Side-chain replacements in a minibinder against an Ig-like domain

The binder covers a patch of β-strands and adjoining loops on an Ig-like domain-containing protein from Astyanax mexicanus. The strands present a leucine and a phenylalanine among charged side chains, while the loops add arginines, a glutamine and several acidic residues. All structures and binding effects described here come from computation rather than experiment.

Target sequence: MLVRWVWLVVFLSFCDGNDPFSVVVPRAPVYGLLGSSVTLPCSISPTLNAVNFEVLWFRPQEGHTPILFYQDLEIRKNPRNPQFQGRVSLIGGLDKGNVSVKLENIRLEDKGEYICRVEKTDEGEEWYDEATVSLQVRGEEL

Starting binder, 65 residues: MSHEEYREAFEALKDDPEFMELYRKYVEVERKYFAEGGGDVSYEEYRRAYVAAKRAPYRWLRRNQ

Computed backbone of the complex, before any changes:
């Protein structure tokens, strides 16, 4: 009797703790040249098809004010952050869990932290994770 | 899921007044969240409304397959 109860409790606790994926970014800063373009790398692990996932890129000092918001199979228009409008796009590979973005026409004020957040919105299971990418901006390379 | 399947599920839900209340709230919350100059709606408030209403047709389809 006692052994059966212990197994039930352990089994229920064990089933509640599984994470479907994690968000992975490089530890090192990303370097971008003024006026040029750069990739802010972000992917999910294990490799999953993220086409039906939600992808949010934002800056921590701006709360969850997105610079890119992918939801419902489309890039949402984002008037909340006009500074980045038209300069941020997904580079492709959502079907392989690549949620990296291209940032174009880099400015000095673009330097700093960016958060990549990915959320699975499938029915019966909701999960998200996020990670921070650091961007350094340099002047013209000699 | 196809756009047609989503629409059919939504049409089925339109007869539910509790769903229509959630959907009305979602429409207002979405408008505020995406408003130029920033709305008073947080991302978390937007996310809750989105899941409750805009994702409801997906839950309906799962139950009725």
């Amino acid at each position: 009797m006692l052994v059966r109860w212990v197994w039930l409790v352990v089994f229920l606790s064990f089933c509640d703790g599984n994470d479907p994926f994690s968000v992975v970014v490089p530890r090192a800063p990303v370097y971008g040249l003024l006026g040029s373009s750069v990739t802010l790398p972000c992917s999910i692990s294990p490799t999953l098809n993220a086409v039906n996932f939600e992808v949010l890129w934002f800056r921590p000092q701006e709360g969850h004010t997105p610079i890119l918001f992918y939801q419902d199979l489309e890039i949402r228009k984002n008037p909340r952050n006009p500074q980045f409008q038209g300069r941020v796009s997904l580079i492709g590979g959502l079907d392989k869990g690549n949620v990296s973005v291209k940032l174009e026409n880099i400015r000095l004020e673009d330097k700093g932290e960016y958060i990549c957040r990915v959320e699975k919105t499938d029915e019966g299971e909701e999960w998200y994770d996020e990670a921070t990418v650091s961007l350094q901006v340099r002047g013209e390379e000699l | 899921m196809s756009h047609e399947e989503y629409r059919e599920a939504f049409e089925a839900l339109k007869d539910d007044p509790e769903f229509m209340e959630l959907y009305r709230k979602y429409v207002e919350v979405e408008r505020k969240y995406f408003a130029e100059g920033g709305g008073d709606v947080s991302y978390e408030e937007y996310r809750r409304a989105y899941v409750a209403a805009k994702r409801a047709p997906y839950r309906w389809l799962r139950r009725n397959q």

The starting binder meets this surface mainly through helices 2 and 3. On helix 2, E30 pairs with target R76, and Y33 and F34 rest against target F69. Helix 3 lays Y43, Y46 and Y50 across the patch, while R47, K54, R55 and R62 form salt bridges with target carboxylates. Each trial modifies the current lead, the best design so far, and its replacements are kept only if they improve on it.

Trial 1. H3R leaves the ranking about where it was. Neither histidine nor arginine at this helix 1 position holds a lasting contact with the target, so the added charge has no evident partner. The starting design remains the current lead.

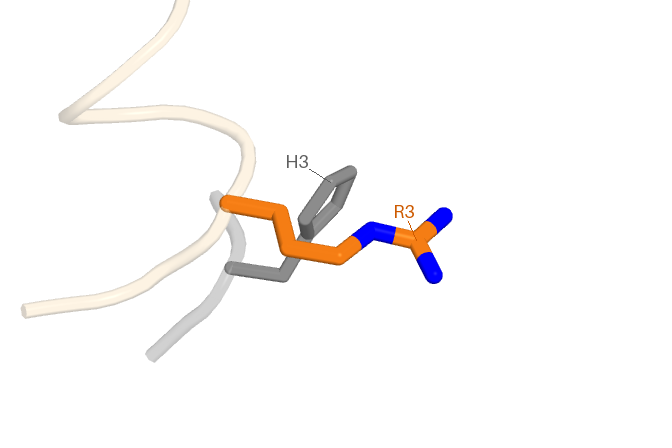
H3R, with no target residue near enough to draw; close-ups show old side chains in gray, new ones in orange and target residues in blue. The close-ups each come from a single predicted structure, whose polar contacts are dashed; only those that persist from model to model count as bonds in the text.

Trial 2. F34W/A35N/V51A ranks far lower and is discarded. In the current lead, F34 on helix 2 lies against target F69 and R76, loop residue A35 grazes target P79 and R80, and V51 on helix 3 brushes target E126. The variant cannot be placed reliably on the target. The larger tryptophan may fit poorly, but its effect cannot be separated from those of the other replacements.

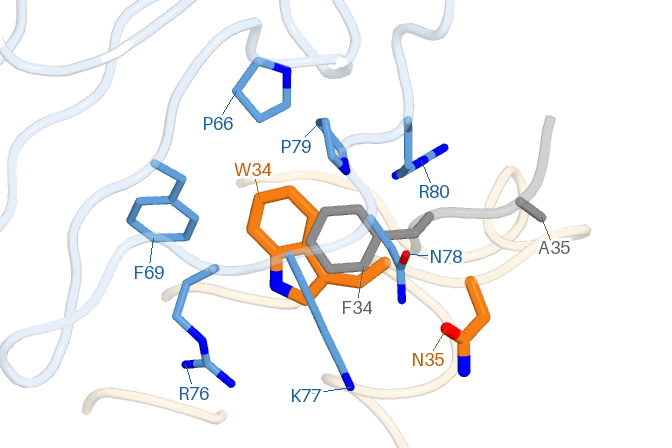
F34W and A35N, with target residues including F69, R76, P79 and R80.

Trial 3. Y43A is predicted to destabilize the complex greatly. The helix 3 tyrosine contacts target L56, H64 and R117, whereas the alanine variant has no well-defined binding mode. A methyl group probably cannot cover the surface that the ring buries, and Y43 stays.

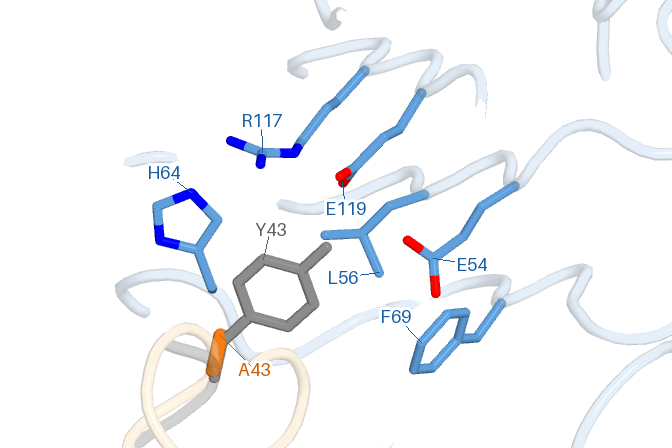
Y43A laid onto the earlier design's pose, with target residues including L56, H64 and R117.

Trial 4. With E36D, the modelled interaction is essentially unchanged. The loop glutamate only skims target P79, and the shorter aspartate keeps the charge but loses that contact. The contact appears to matter little, and E36 is retained.

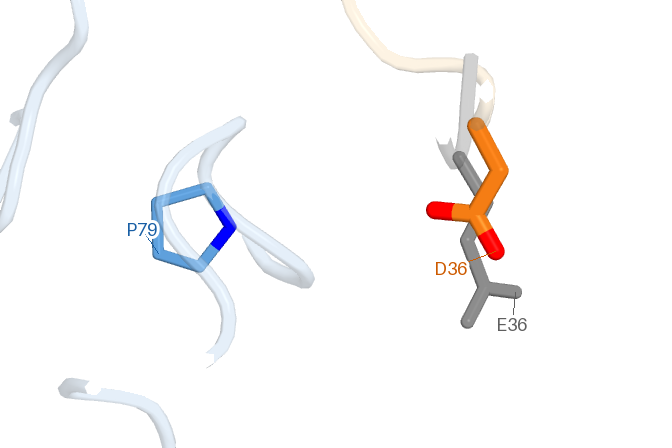
E36D beside target P79.

Trial 5. H3R/R55K/P57M outperforms the current lead in silico by a wide margin and takes its place. R3 now forms a salt bridge with target E74. On helix 3, position 55 trades a salt bridge with target D72 for a hydrogen bond to the backbone of target G124, and binder V51 settles against target T121. Position 57 has no steady target contact before or after, but removing a proline restores a backbone NH and may regularize the helix. H3R alone was neutral, which suggests that the gain needs at least one of the other replacements.

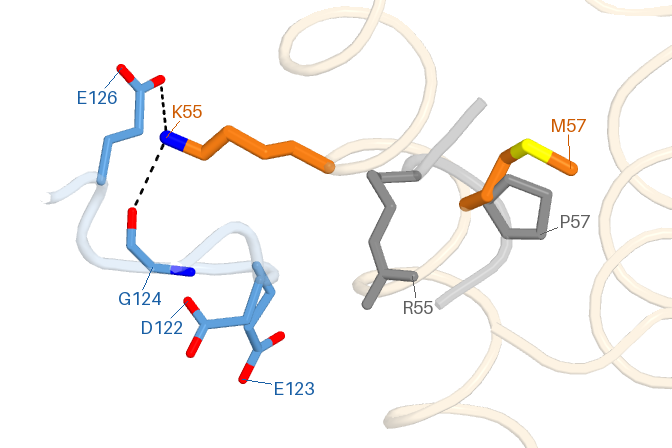
R55K and P57M, with the old binder laid onto the new pose, alongside target D122, E123, G124 and E126.

Trial 6. Y58D ranks about level with the current lead and is not kept. The helix 3 tyrosine rests on target D122 and E123. Aspartate instead hydrogen-bonds to the backbone of target E123 and G124, but brings its negative charge close to target D122. Binder M1 and Y6 gain hydrogen bonds to that same D122, while binder R3 and K54 lose their salt bridges. The gains and losses plausibly cancel.

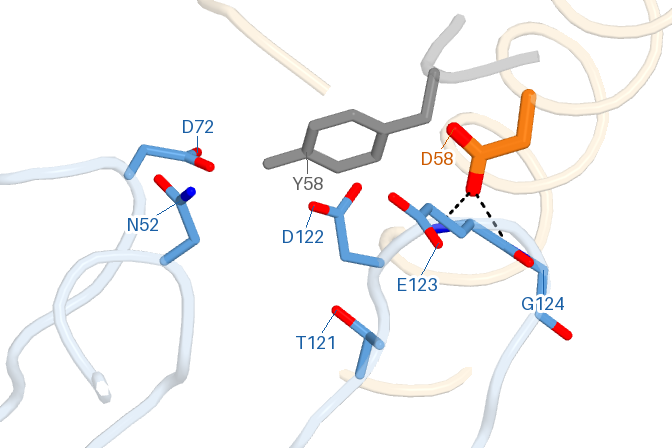
Y58D, with target residues including D122, E123 and G124.

Trial 7. The modelled interaction gets weaker with Y33H, so Y33 stays. This helix 2 tyrosine hydrogen-bonds to the backbone of target H64, and the shorter histidine touches H64 without making that bond. Binder F34 also shifts from target R76 to P66, and binder R3 from target E74 to L73. Tyrosine's reach may help to seat helix 2.

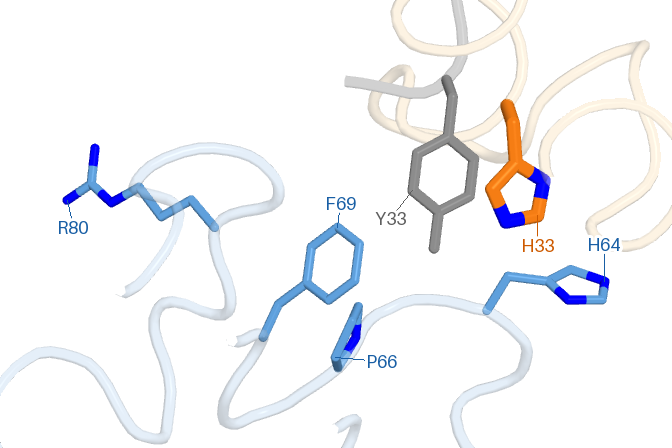
Y33H with target H64, P66, F69 and R80.

Trial 8. Y50F is far inferior by the score and is rejected. Phenylalanine preserves the ring's packing from helix 3 against target E54, Q71 and D72, but loses the hydrogen bonds to E54 and D72. Since only a hydroxyl is removed, the likely explanation is that these carboxylates need a polar partner when the binder covers them.

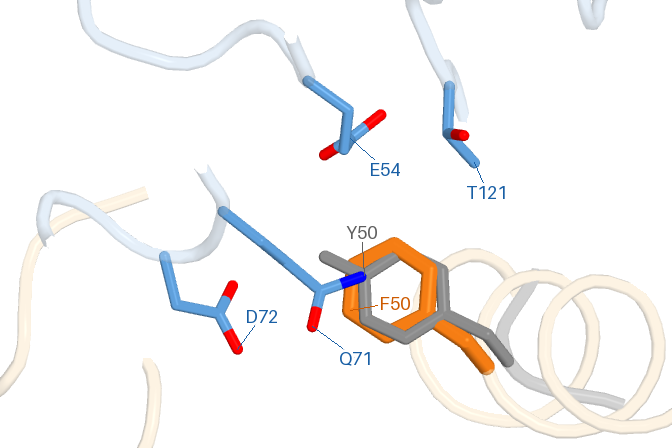
Y50F with target E54, Q71, D72 and T121.

Trial 9. A53Y ranks higher and is carried into the current lead. Neither side chain at this helix 3 position makes a persistent target contact. Elsewhere, binder Y58 gains packing against target T121, and binder R3 loses its salt bridge with target E74. These contacts do not clearly explain the gain, which may arise within the binder itself.

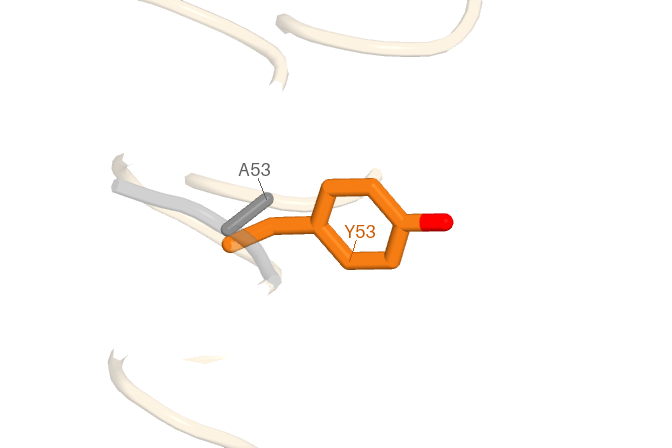
A53Y, with no target residue close enough to show.

Trial 10. R3L/Y43E/R47Y severely underperforms in silico and is dropped. In the current lead, R3 touches target L73, and Y43 fits against target L56, H64 and F69 while hydrogen-bonding to target E119. R47 on helix 3 pairs with that glutamate, despite lying near target R117. The variant finds no dependable placement. Putting an acid near target E119 while removing its positive partner could be costly, and losing the Y43 ring echoes trial 3, but no replacement is isolated here.

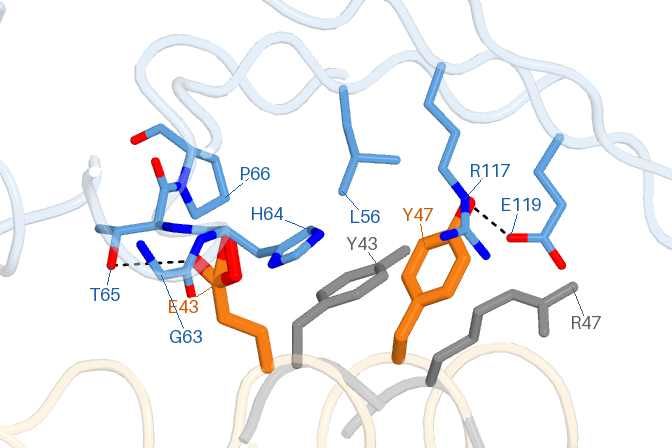
Y43E and R47Y, with target residues including L56, H64, R117 and E119.

Trial 11. V27L makes no appreciable difference by the score and is not adopted. Both hydrophobic side chains sit on helix 2 without engaging the target. Binder Y58 loses its contact with target T121, which argues against that contact alone explaining trial 9.

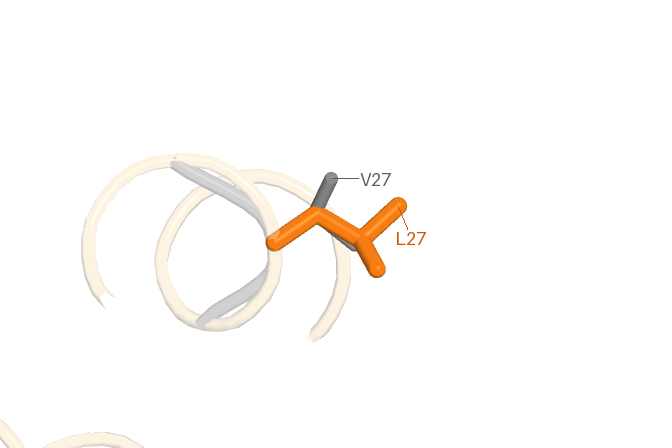
V27L, with no target residue within drawing distance.

Trial 12. R3K/K55R/R62Y performs on a par with the current lead in silico and is set aside. Position 3 lets go of target L73. Position 55 exchanges the salt bridge it now makes with target E126 for packing against target E123 and a hydrogen bond to the target G124 backbone. Y62, late in helix 3, still touches target E123 but cannot form arginine's salt bridge. Binder R47 gains contact with target Y128, and binder Y50 loses its hydrogen bond to target E54 while keeping the one to D72. The acidic loop seems to accept several arrangements.

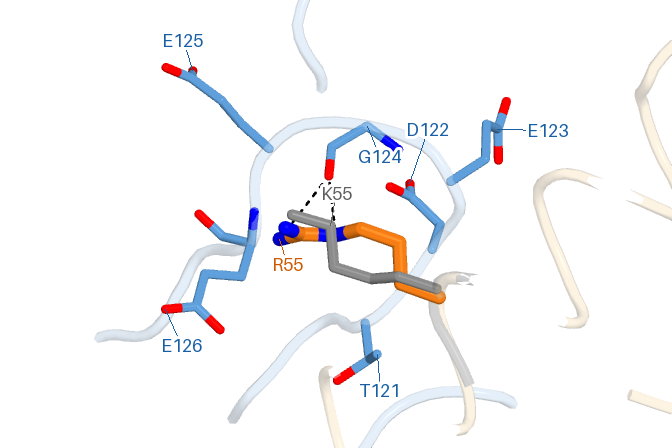
K55R beside target residues T121 through E126.

Trial 13. K32E is predicted to leave the stability of the complex much the same. Neither side chain on helix 2 maintains contact with the target, which probably explains why a charge reversal is tolerated. K32 remains.

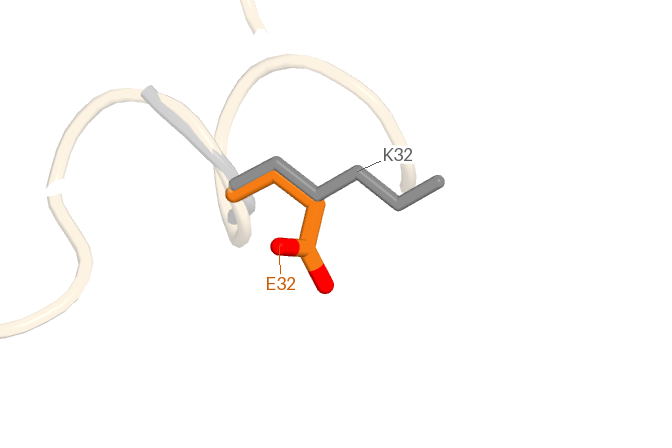
K32E, with no target residue near enough to appear.

Trial 14. With M1F/E44H/Y58E, the modelled interaction gets much weaker, and the current lead stands. The backbone of N-terminal M1 hydrogen-bonds to target N52, E44 on helix 3 pairs with target R117, and Y58 covers target T121, D122 and E123. None of the new residues holds a target contact, and binder R59 parts from target E123. An acid at position 58 was tolerated in trial 6, so its charge alone is a doubtful explanation, and the losses may act together.

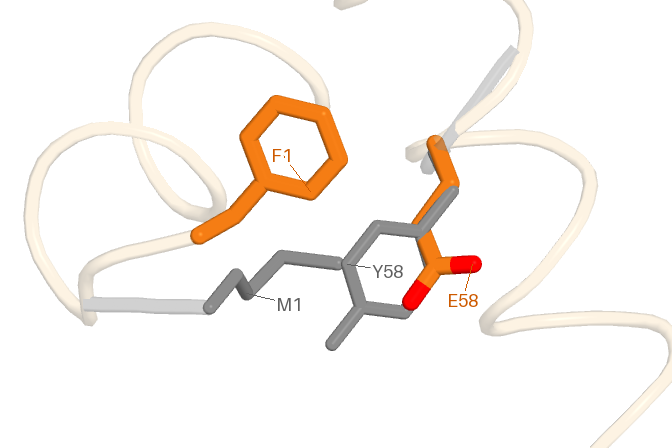
Y58E and M1F, with the old binder laid onto the new pose and no target residue close enough to draw.

Trial 15. A35N/Y50L/R59K ranks far lower and is not kept. Before replacement, A35 lightly touches target P79 and R80, Y50 hydrogen-bonds to target E54 and D72, and R59 on helix 3 leans on target E123. Afterward, the binder's position is too uncertain to assign contacts. Trial 8 makes the loss of Y50 a reasonable suspect, although this combination cannot establish that.

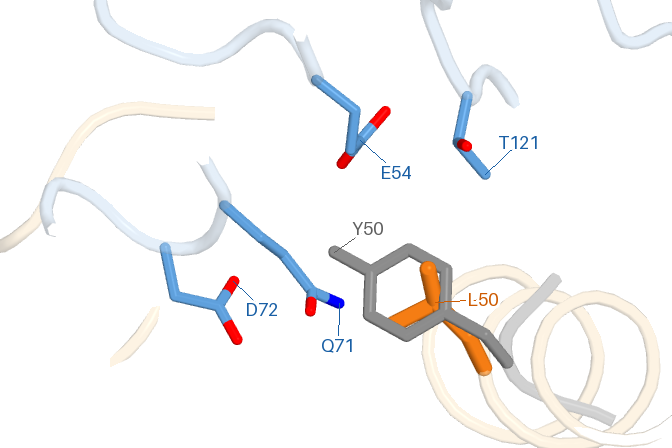
Y50L from the combined replacement, with target E54, Q71, D72 and T121.

Trial 16. Y50L alone is predicted to destabilize the complex severely and is rejected. Leucine offers neither the hydroxyl that bonds to target E54 and D72 nor the flat ring that lies against them and target Q71, and no convincing bound arrangement emerges. This replacement is enough to produce a drop like that in trial 15, though it does not show that A35N and R59K are harmless.

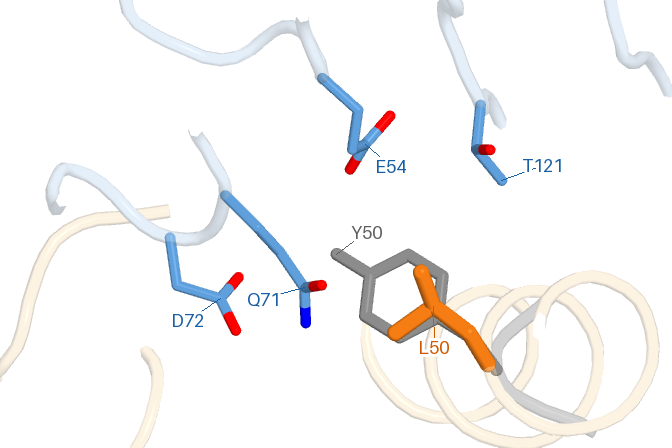
Y50L alone, with target E54, Q71, D72 and T121.

Trial 17. Y46Q is greatly inferior by the score, so Y46 stays. The helix 3 tyrosine lies against target F69 and Q71 and hydrogen-bonds to target Q71 and R76. Glutamine keeps the F69 contact and the Q71 bond, but loses the Q71 packing and the R76 bond. Binder Y43 also loses contact with target F69, and binder Y50 its bond to target D72. New contacts, including a salt bridge from binder R47 to target E54, do not compensate. The Y46 ring may therefore help to position the neighboring tyrosines.

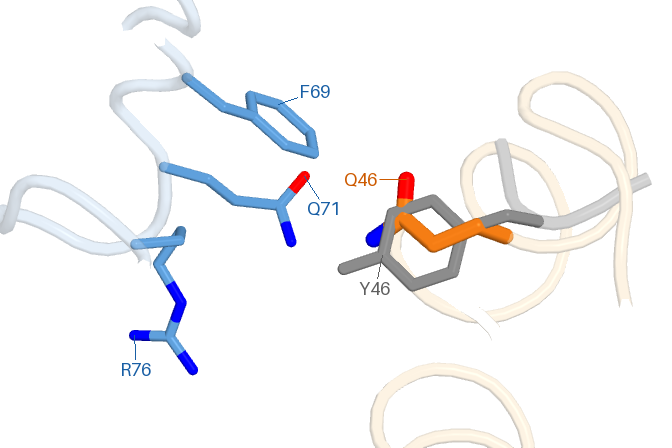
Y46Q with target F69, Q71 and R76.

The best design overall comes from trial 9. It carries H3R/A53Y/R55K/P57M, ranks far higher than the start and has a confidently predicted interface.

Final sequence: MSREEYREAFEALKDDPEFMELYRKYVEVERKYFAEGGGDVSYEEYRRAYVAYKKAMYRWLRRNQ

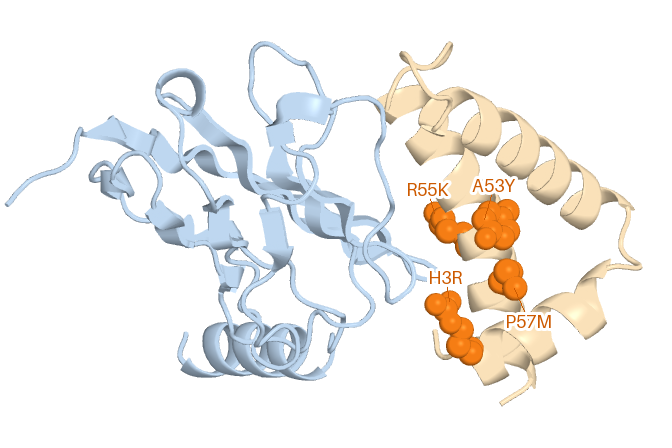
The whole final complex, with the target in pale blue, the binder in pale orange and side chains that differ from the start as orange spheres.

For this target, the predictions favor a helix bearing tyrosines at binder positions 43, 46 and 50. Y43 covers the patch around target L56 and F69, Y46 links target F69, Q71 and R76, and Y50 offers its hydroxyl to target E54 and D72. On helix 2, tyrosine is preferred to histidine at position 33. The best design also keeps F34, sets E30 and E44 opposite the target's arginines, and faces the target's carboxylates with basic residues at 47, 54, 55 and 62, although none of these was tested alone.

The predictions also favor Y53 and the combination R3, K55 and M57, even though positions 53 and 57 make no steady target contact. Binder positions 27, 32 and 36 tolerate the replacements tried. The changes to avoid are shrinking any of the central tyrosines and removing the hydroxyl at position 50, each of which sharply weakens the modelled interaction.